Designing a minibinder against a Helicobacter suis beta-lactamase

The starting design is a 63-residue minibinder with two helices and, between them in sequence, two strands. It sits against a largely helical surface of its target, a beta-lactamase from Helicobacter suis. All structures and binding effects described here are computed, and none are measured.

Target sequence, which may be one domain of the protein: MGSAEGYFSLGVMYHDGQGIGKNYQKALQYYQKAANMGSALAYNNLAIMYHDGQGVVKDYQKAMEYYKKAADMGLASAYFNLGLMYHNGQSVGKDYQKALRYYRKAANGGVATAYHNLAIMYAKGQGVQKDLQKAKEYVKKACKIGYAERVTISRIVKLSSVIFL

Starting binder: MRKKTEEEKARDEEIRRRARELYEEIWNAPGGRYRGPGRALVESKPLTPPEEYDEILEEILSQ

Predicted starting complex, target first:
Amino acid sequence: MGSAEGYFSLGVMYHDGQGIGKNYQKALQYYQKAANMGSALAYNNLAIMYHDGQGVVKDYQKAMEYYKKAADMGLASAYFNLGLMYHNGQSVGKDYQKALRYYRKAANGGVATAYHNLAIMYAKGQGVQKDLQKAKEYVKKACKIGYAERVTISRIVKLSSVIFL
Amino acid sequence: MRKKTEEEKARDEEIRRRARELYEEIWNAPGGRYRGPGRALVESKPLTPPEEYDEILEEILSQ
Repeated sequence: MGSAEGYFSLGVMYHDGQGIGKNYQKALQYYQKAANMGSALAYNNLAIMYHDGQGVVKDYQKAMEYYKKAADMGLASAYFNLGLMYHNGQSVGKDYQKALRYYRKAANGGVATAYHNLAIMYAKGQGVQKDLQKAKEYVKKACKIGYAERVTISRIVKLSSVIFL
Repeated sequence: MRKKTEEEKARDEEIRRRARELYEEIWNAPGGRYRGPGRALVESKPLTPPEEYDEILEEILSQ
């Protein structure tokens, strides 16, 4: 009796080797089960495995298909990963304009890495006119999101220690 | 052309250190960031190595 979330979690465990031996073939199987049940996270992680050739032969076209499925389901990380593929010209011709559009969608969804890449693109004038002030604004946003996330984790750990000790 | 105060210099250096640290953490993270059980957020590696990003940060924050 499995759930999409349960299958996705098993996929992560086999992918990372957490508490069990790393096994990309099992990670693929469990991610596929979760994806078939509508897990956007599972589609995204399947795409990464095809993108990087983990347990399968590397296949950028299949990776893009899976990223698009996850993005259509609203996953901000999938927007980021599509942005990278257009930025690098993987499976598709390099297209800085599409990369910018996808990074902006990912950034609006809270992906700190997208803010870092937007900062780089404005600093270098990739697909936009070079603008160091705009790049600085994006660096600040990346730090703000990353810092807030790290502070939240630290406070949870400290609170848990006080409560349980 | 306005010169930075000592406080502005310190703030910009803190932003640079934190941006570099976060970027390097992302760069070295296997399989992306984990947000909780069954909700792992997986992102591909960033565009450039942390050393190159640090050079870009220096240019950005010299404003």

On the binder's first helix, D12 forms a salt bridge with target K136, while E21 and E25 pair with target R150. The second strand runs past target N44, N45, I48 and F80. The second helix lays Y53, I56, L57 and I60 across target H116, I120, A123 and V139, and its E52 and E59 pair with target K124 and K130.

Each step alters the reference, meaning the best design so far, and is compared with it. Substitutions are always in the binder and carry forward only when a variant becomes the reference.

How do I26L and E43P change affinity for the target? They are predicted to raise it, and this variant becomes the reference. L26 rests against target T113, as isoleucine did. In the second strand, E43 lay against target F80 and hydrogen-bonded to T113, whereas proline only grazes them. These contacts do not explain the gain. Proline may stiffen the strand or spare the cost of burying a charge, but neither substitution is tested alone.

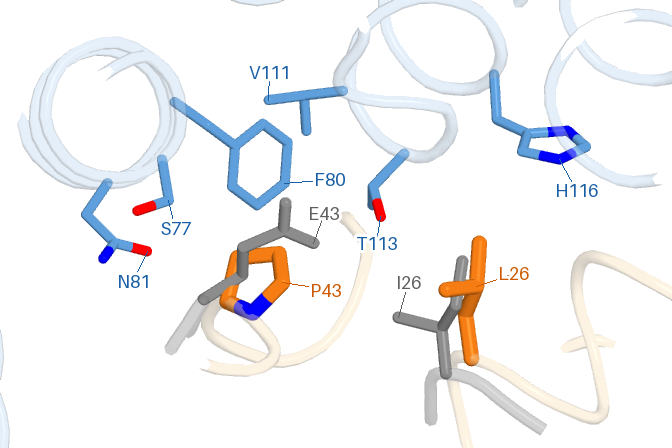
E43P and I26L are shown near target F80, N81, T113 and H116, with old side chains gray, new ones orange and target residues blue. Each close-up shows one of several predicted models, with close polar atoms joined by dashes; only those that persist from model to model count as bonds in the text.

What is the binding consequence of R39N? Predicted binding is essentially unaltered, so the reference stays. In this pose R39, on the second strand, has no steady partner. Asparagine settles against target F8, apparently adding too little to matter.

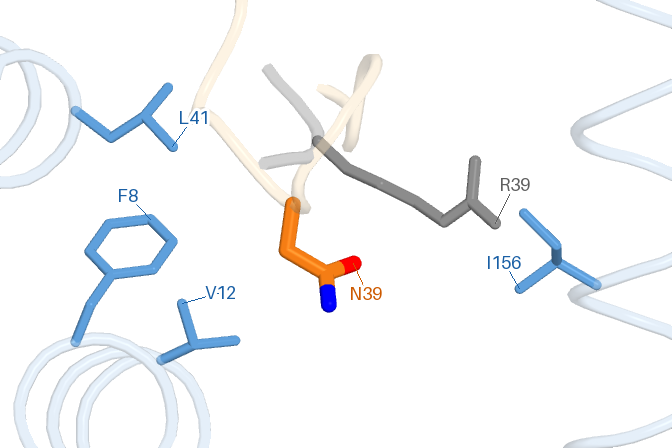
R39N is shown with target F8, V12, L41 and I156.

Do G31D and R33Y make the binder less effective? No, it is predicted to be more effective, and both enter the reference. Neither old residue had a lasting target contact. On the first strand, Y33 now lies against target I48 and hydrogen-bonds to D52 and Q54, a mixed patch suited to a ring with a polar tip. Loop residue D31 approaches the like charge of target D16. Tyrosine therefore seems the likelier contributor, though the pair is not separated. Binder L22 also moves from target C143 and G146 to A142.

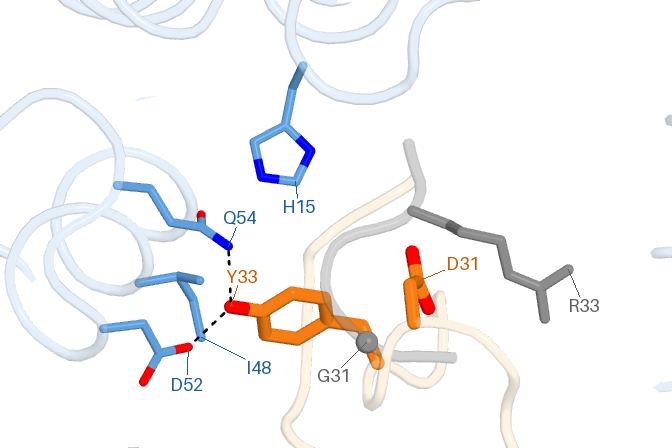
R33Y and G31D are shown near target I48, D52 and Q54, with the old binder overlaid on the new pose.

What is the binding outcome of A19L with Y53L? Predicted binding is severely impaired. A19, on the first helix, lay just within reach of target V139 and C143, while Y53, on the second, covered target H116 and I120. The variant cannot be placed reliably, so there are no new contacts to read. Crowding at 19 and loss of the ring at 53 are both plausible causes.

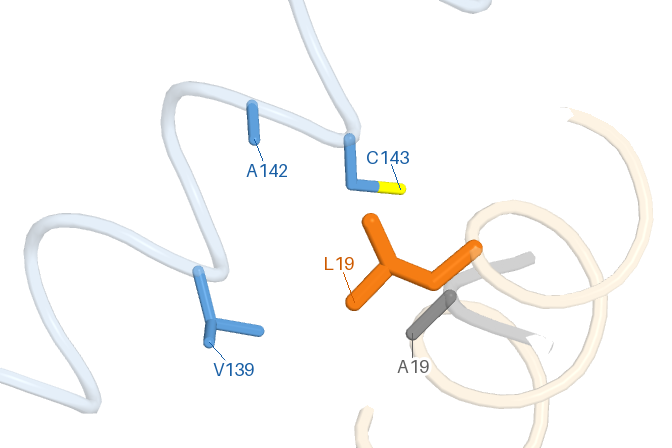
A19L is shown with target V139, A142 and C143.

After V42I, how well does the binder bind? It is expected to do about as well as before, and valine stays. Both side chains lean from the second strand onto target S77 and F80, so the extra carbon seems tolerated without adding anything.

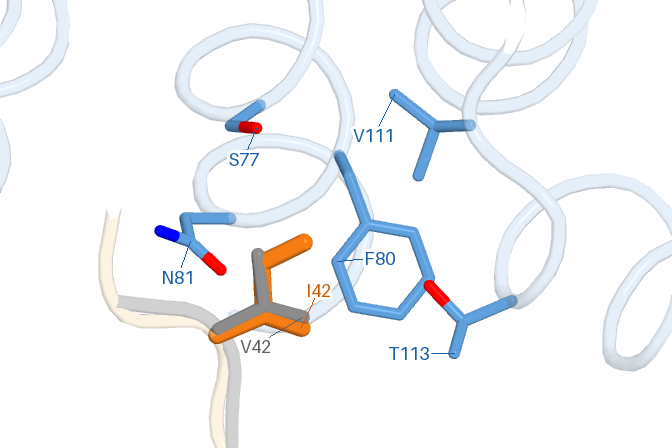
V42I is shown with target S77, F80 and N81.

Should A40I be expected to boost binding? No, expect a decline. On the second strand, A40 skimmed target L41, N44, N45, L75 and S77. Isoleucine presses against S77, and binder L22 slips back from target A142 to C143 and G146. A branched side chain may be too bulky where the strand runs so close to the target.

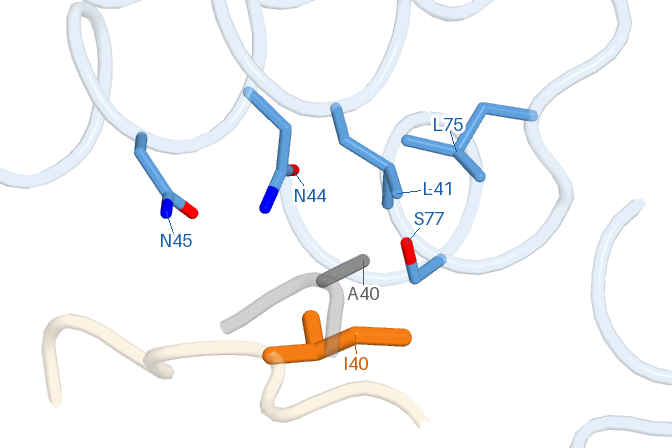
A40I is shown with target N44, N45, L75 and S77.

How do I15D and Y33W change affinity? They are predicted to lower it sharply. On the first helix, I15 lay along target K140, but aspartate hardly reaches it and forms no salt bridge. Tryptophan loses the hold Y33 had on target I48, D52 and Q54, perhaps because it is larger and lacks the hydroxyl. Either loss could account for the drop.

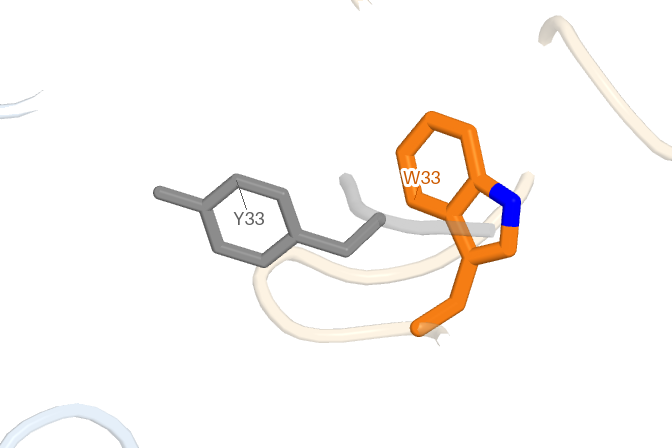
Y33W is shown with the old binder overlaid on the new pose and no target residue near enough to draw.

What does E59M mean for binding? Predicted binding is reduced. On the second helix, E59 paired with target K130 while touching L132. Methionine keeps L132 and adds target A123, but that nonpolar contact apparently does not repay the lost salt bridge.

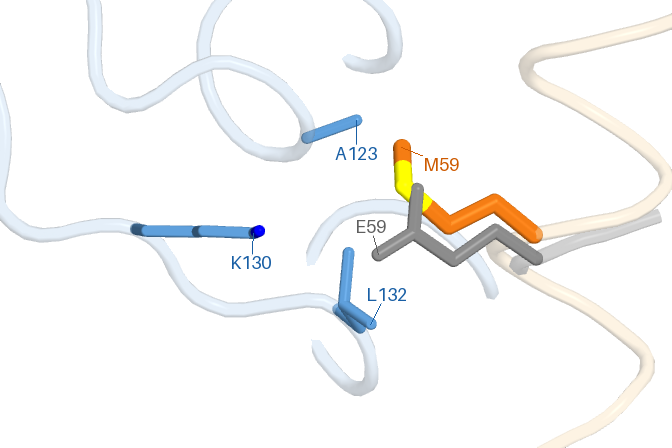
E59M is shown with target A123, K130 and L132.

Does T48V make the binder less effective? No, it is predicted to be more effective, and V48 joins the reference. This loop threonine only brushed target I120 and K124. Valine, similar in size but with a methyl replacing the hydroxyl, sits against I120 and probably suits that nonpolar neighbour better. Binder I56 leaves I120, while L57 and L61 gain contact with target V139 and K136, respectively.

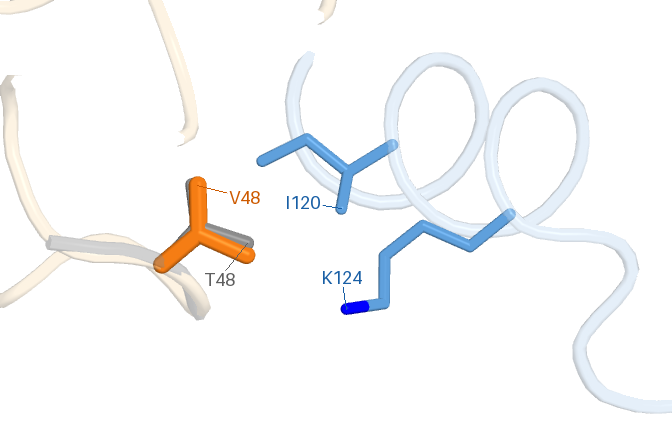
T48V is shown with target I120 and K124.

How does binding fare with R2K and A19Y? It is predicted to be severely impaired. Position 2, near the chain's start, has no steady target contact either way. Y19 reaches much further than alanine, hydrogen-bonding to target H116 and touching V139, A142 and C143. However, binder Y53 loses target I120, and binder L57 loses target V139. The ring may disrupt existing packing, which would fit the earlier result involving A19L.

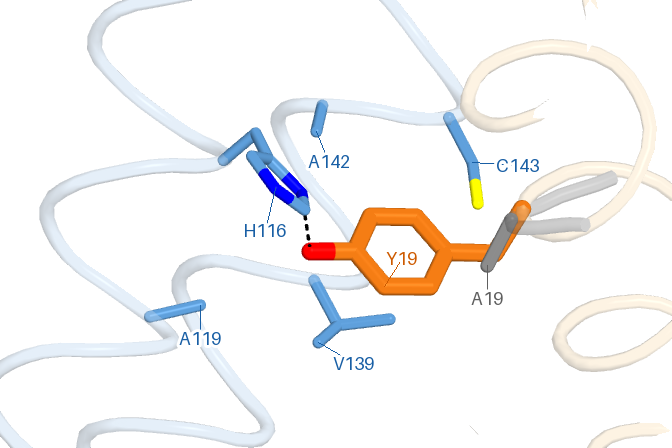
A19Y is shown with target H116, V139, A142 and C143.

After L41N and I60Y, how well does the binder bind? Far less well, the prediction suggests, and its pose shifts. On the second strand, binder L41 made backbone hydrogen bonds to target N44, N45 and N81 and nestled against I48, while asparagine holds none of these. On the second helix, Y60 keeps target K136 but trades A123 and A135 for L132 and V139. Two likely anchors change together, so the cause cannot be assigned.

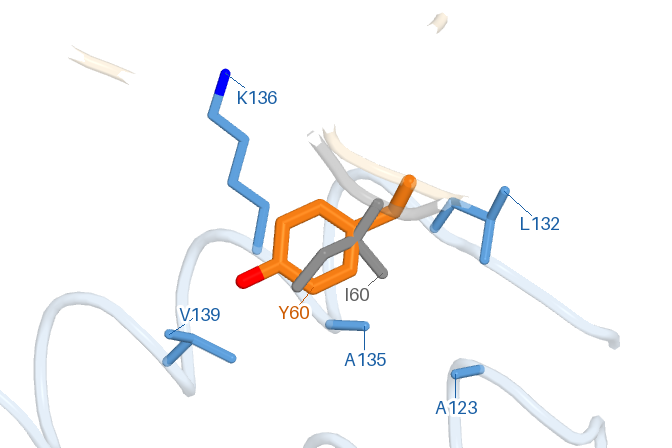
I60Y is shown with target A123, L132, A135, K136 and V139.

Should G36A be expected to boost binding? No, expect little change, and glycine stays. Either residue at this first-strand position makes only glancing contact with target S77, so the added methyl seems to have little to do.

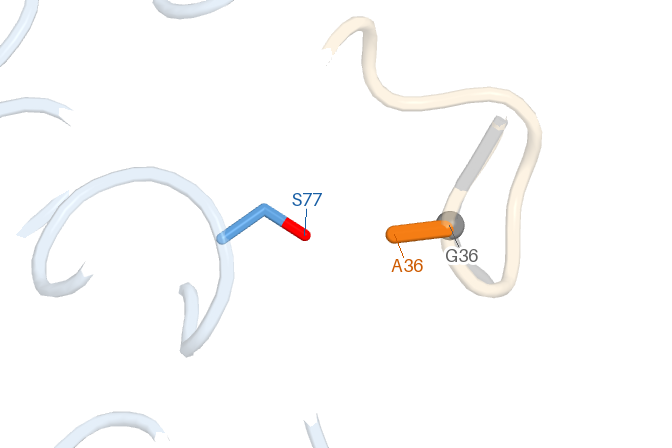
G36A is shown with target S77.

How do R18K and I56E change affinity? They are predicted to lower it. On the first helix, lysine retains little of R18's contact with target C143. On the second, E56 stays against target K124 and adds a salt bridge to it. Binder Y33 also loses its hydrogen bond to target Q54. The new charge pair apparently cannot offset the losses, though neither substitution is isolated.

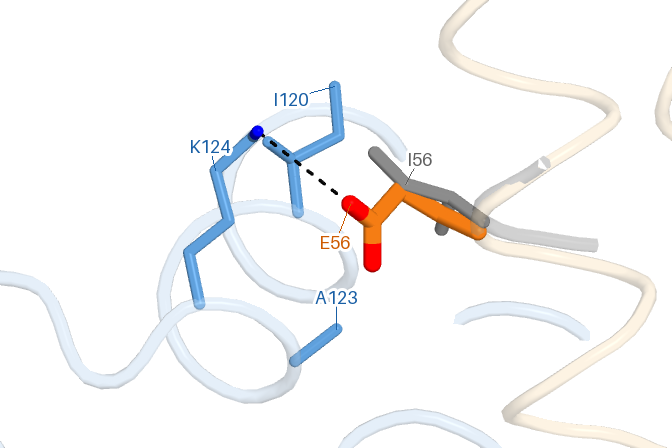
I56E is shown with target I120, A123 and K124.

What is the binding consequence of R39N in the present reference? Predicted binding is reduced. By now R39 lies across target F8 and V12, hydrogen-bonds to S9 and makes a backbone hydrogen bond to N45. Asparagine merely brushes F8. The same substitution was neutral earlier, probably because arginine then had no steady contacts to lose.

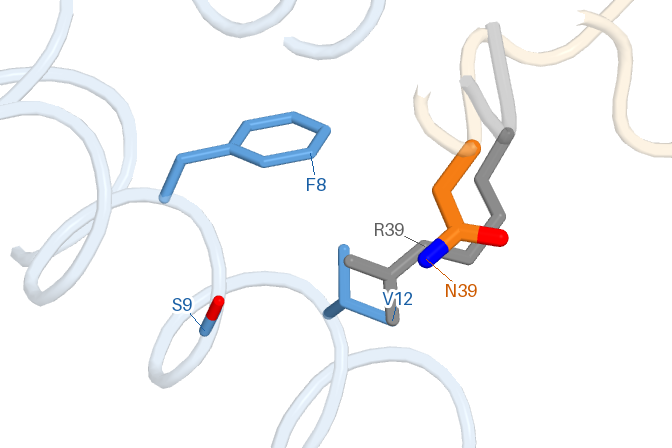
R39N is shown with target F8, S9 and V12.

Do R39I and E52L make the binder less effective? Yes, it is predicted to be far less effective, with a shifted pose. Isoleucine gives up arginine's network for faint contact with target F8 and I156. On the second helix, leucine loses E52's salt bridge to target K124 and finds no replacement. Both sites seem to need polar groups, although their separate costs are unknown.

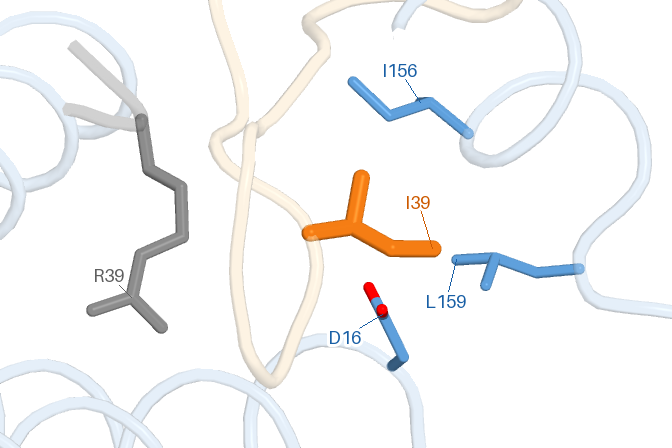
R39I is shown near target D16, I156 and L159, with the old binder overlaid on the new pose.

What is the binding outcome of G38R? Predicted binding is impaired. This loop glycine lightly touched target F8 and L41, and arginine adds only a marginal approach to target E5. These contacts explain little, but the turn between the strands may need backbone angles that glycine adopts most easily.

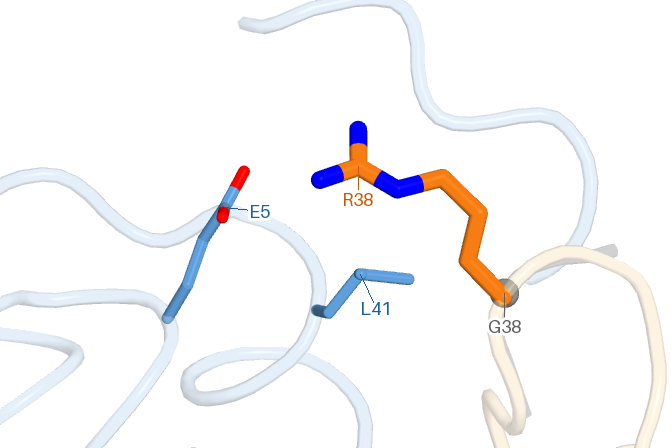
G38R is shown with target E5 and L41.

After E25Y, how well does the binder bind? It is expected to do about as well as before, so glutamate stays. This first-helix position exchanges a salt bridge with target R150 for ring contact with the same residue. Arginine can partner both acids and aromatics, and here the trade appears even.

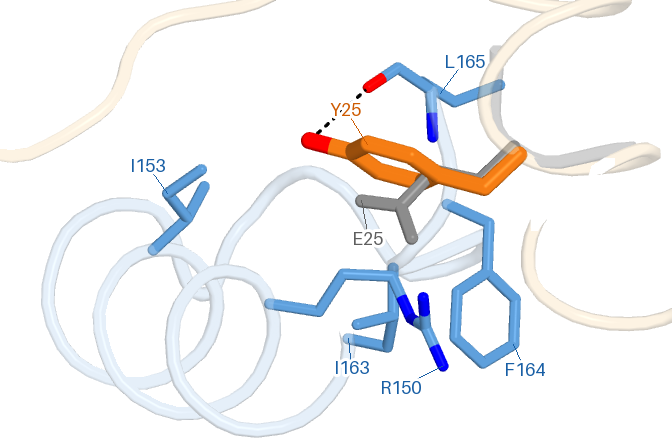
E25Y is shown with target R150, I153 and F164.

Should D12Q and V42Q be expected to boost binding? No, expect a decline. Neutral Q12 loses the first helix's salt bridge with target K136. Q42 still meets target F80, but offers the ring a more polar partner than valine. Either change may contribute.

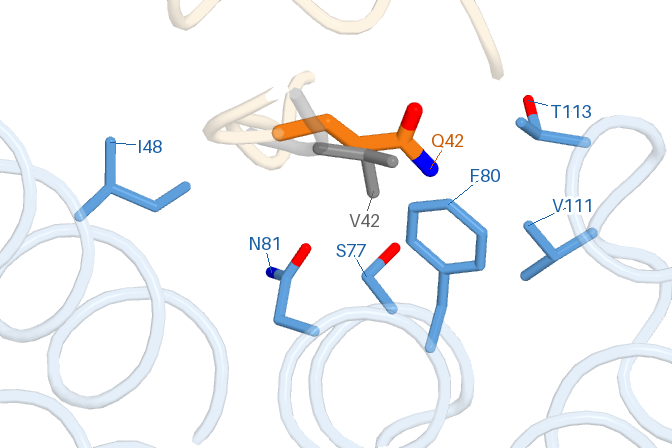
V42Q is shown with target S77, F80 and N81.

The best design overall carries I26L, G31D, R33Y, E43P and T48V. It is predicted to bind far better than the start, and its interface is modelled with confidence.

Final binder: MRKKTEEEKARDEEIRRRARELYEELWNAPDGYYRGPGRALVPSKPLVPPEEYDEILEEILSQ

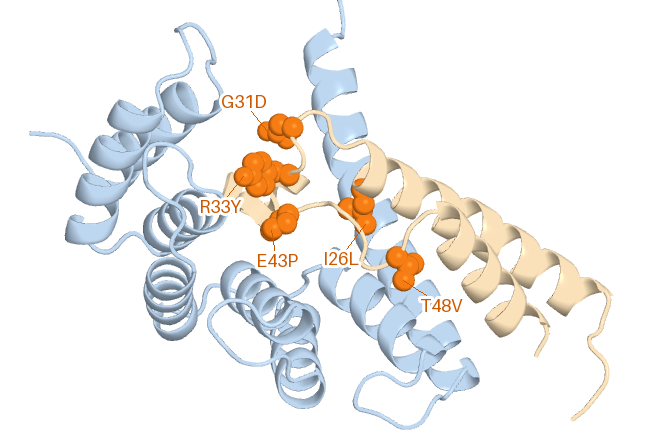
The whole final complex is shown with the target pale blue, the binder pale orange and side chains that differ from the start as orange spheres.

Against this target, the predictions favor closely seated strands. Binder Y33 supplies a ring and hydroxyl for target I48, D52 and Q54, and binder R39 a long, polar-tipped chain for target F8, S9 and V12. Nonpolar binder L41, V42 and P43 cover target I48, F80 and L84, with backbone hydrogen bonds from position 41 to the target's asparagines.

Along the helices and the loop before the second, they favor nonpolar packing bordered by acids. Binder L47, V48 and Y53 gather around target I120, while binder I15, L22, L26 and I60 meet target K140, A142, T113 and A135, respectively. Acids at binder 12, 52 and 59 pair with target lysines, with the cleanest evidence at 59, and position 25 accepts glutamate or tyrosine.

The predictions argue against removing those lysine partners, shortening R39 once it is engaged, or adding bulk at binder 38, 40 and probably 19. A new contact appears to help little if it unsettles the packing around it.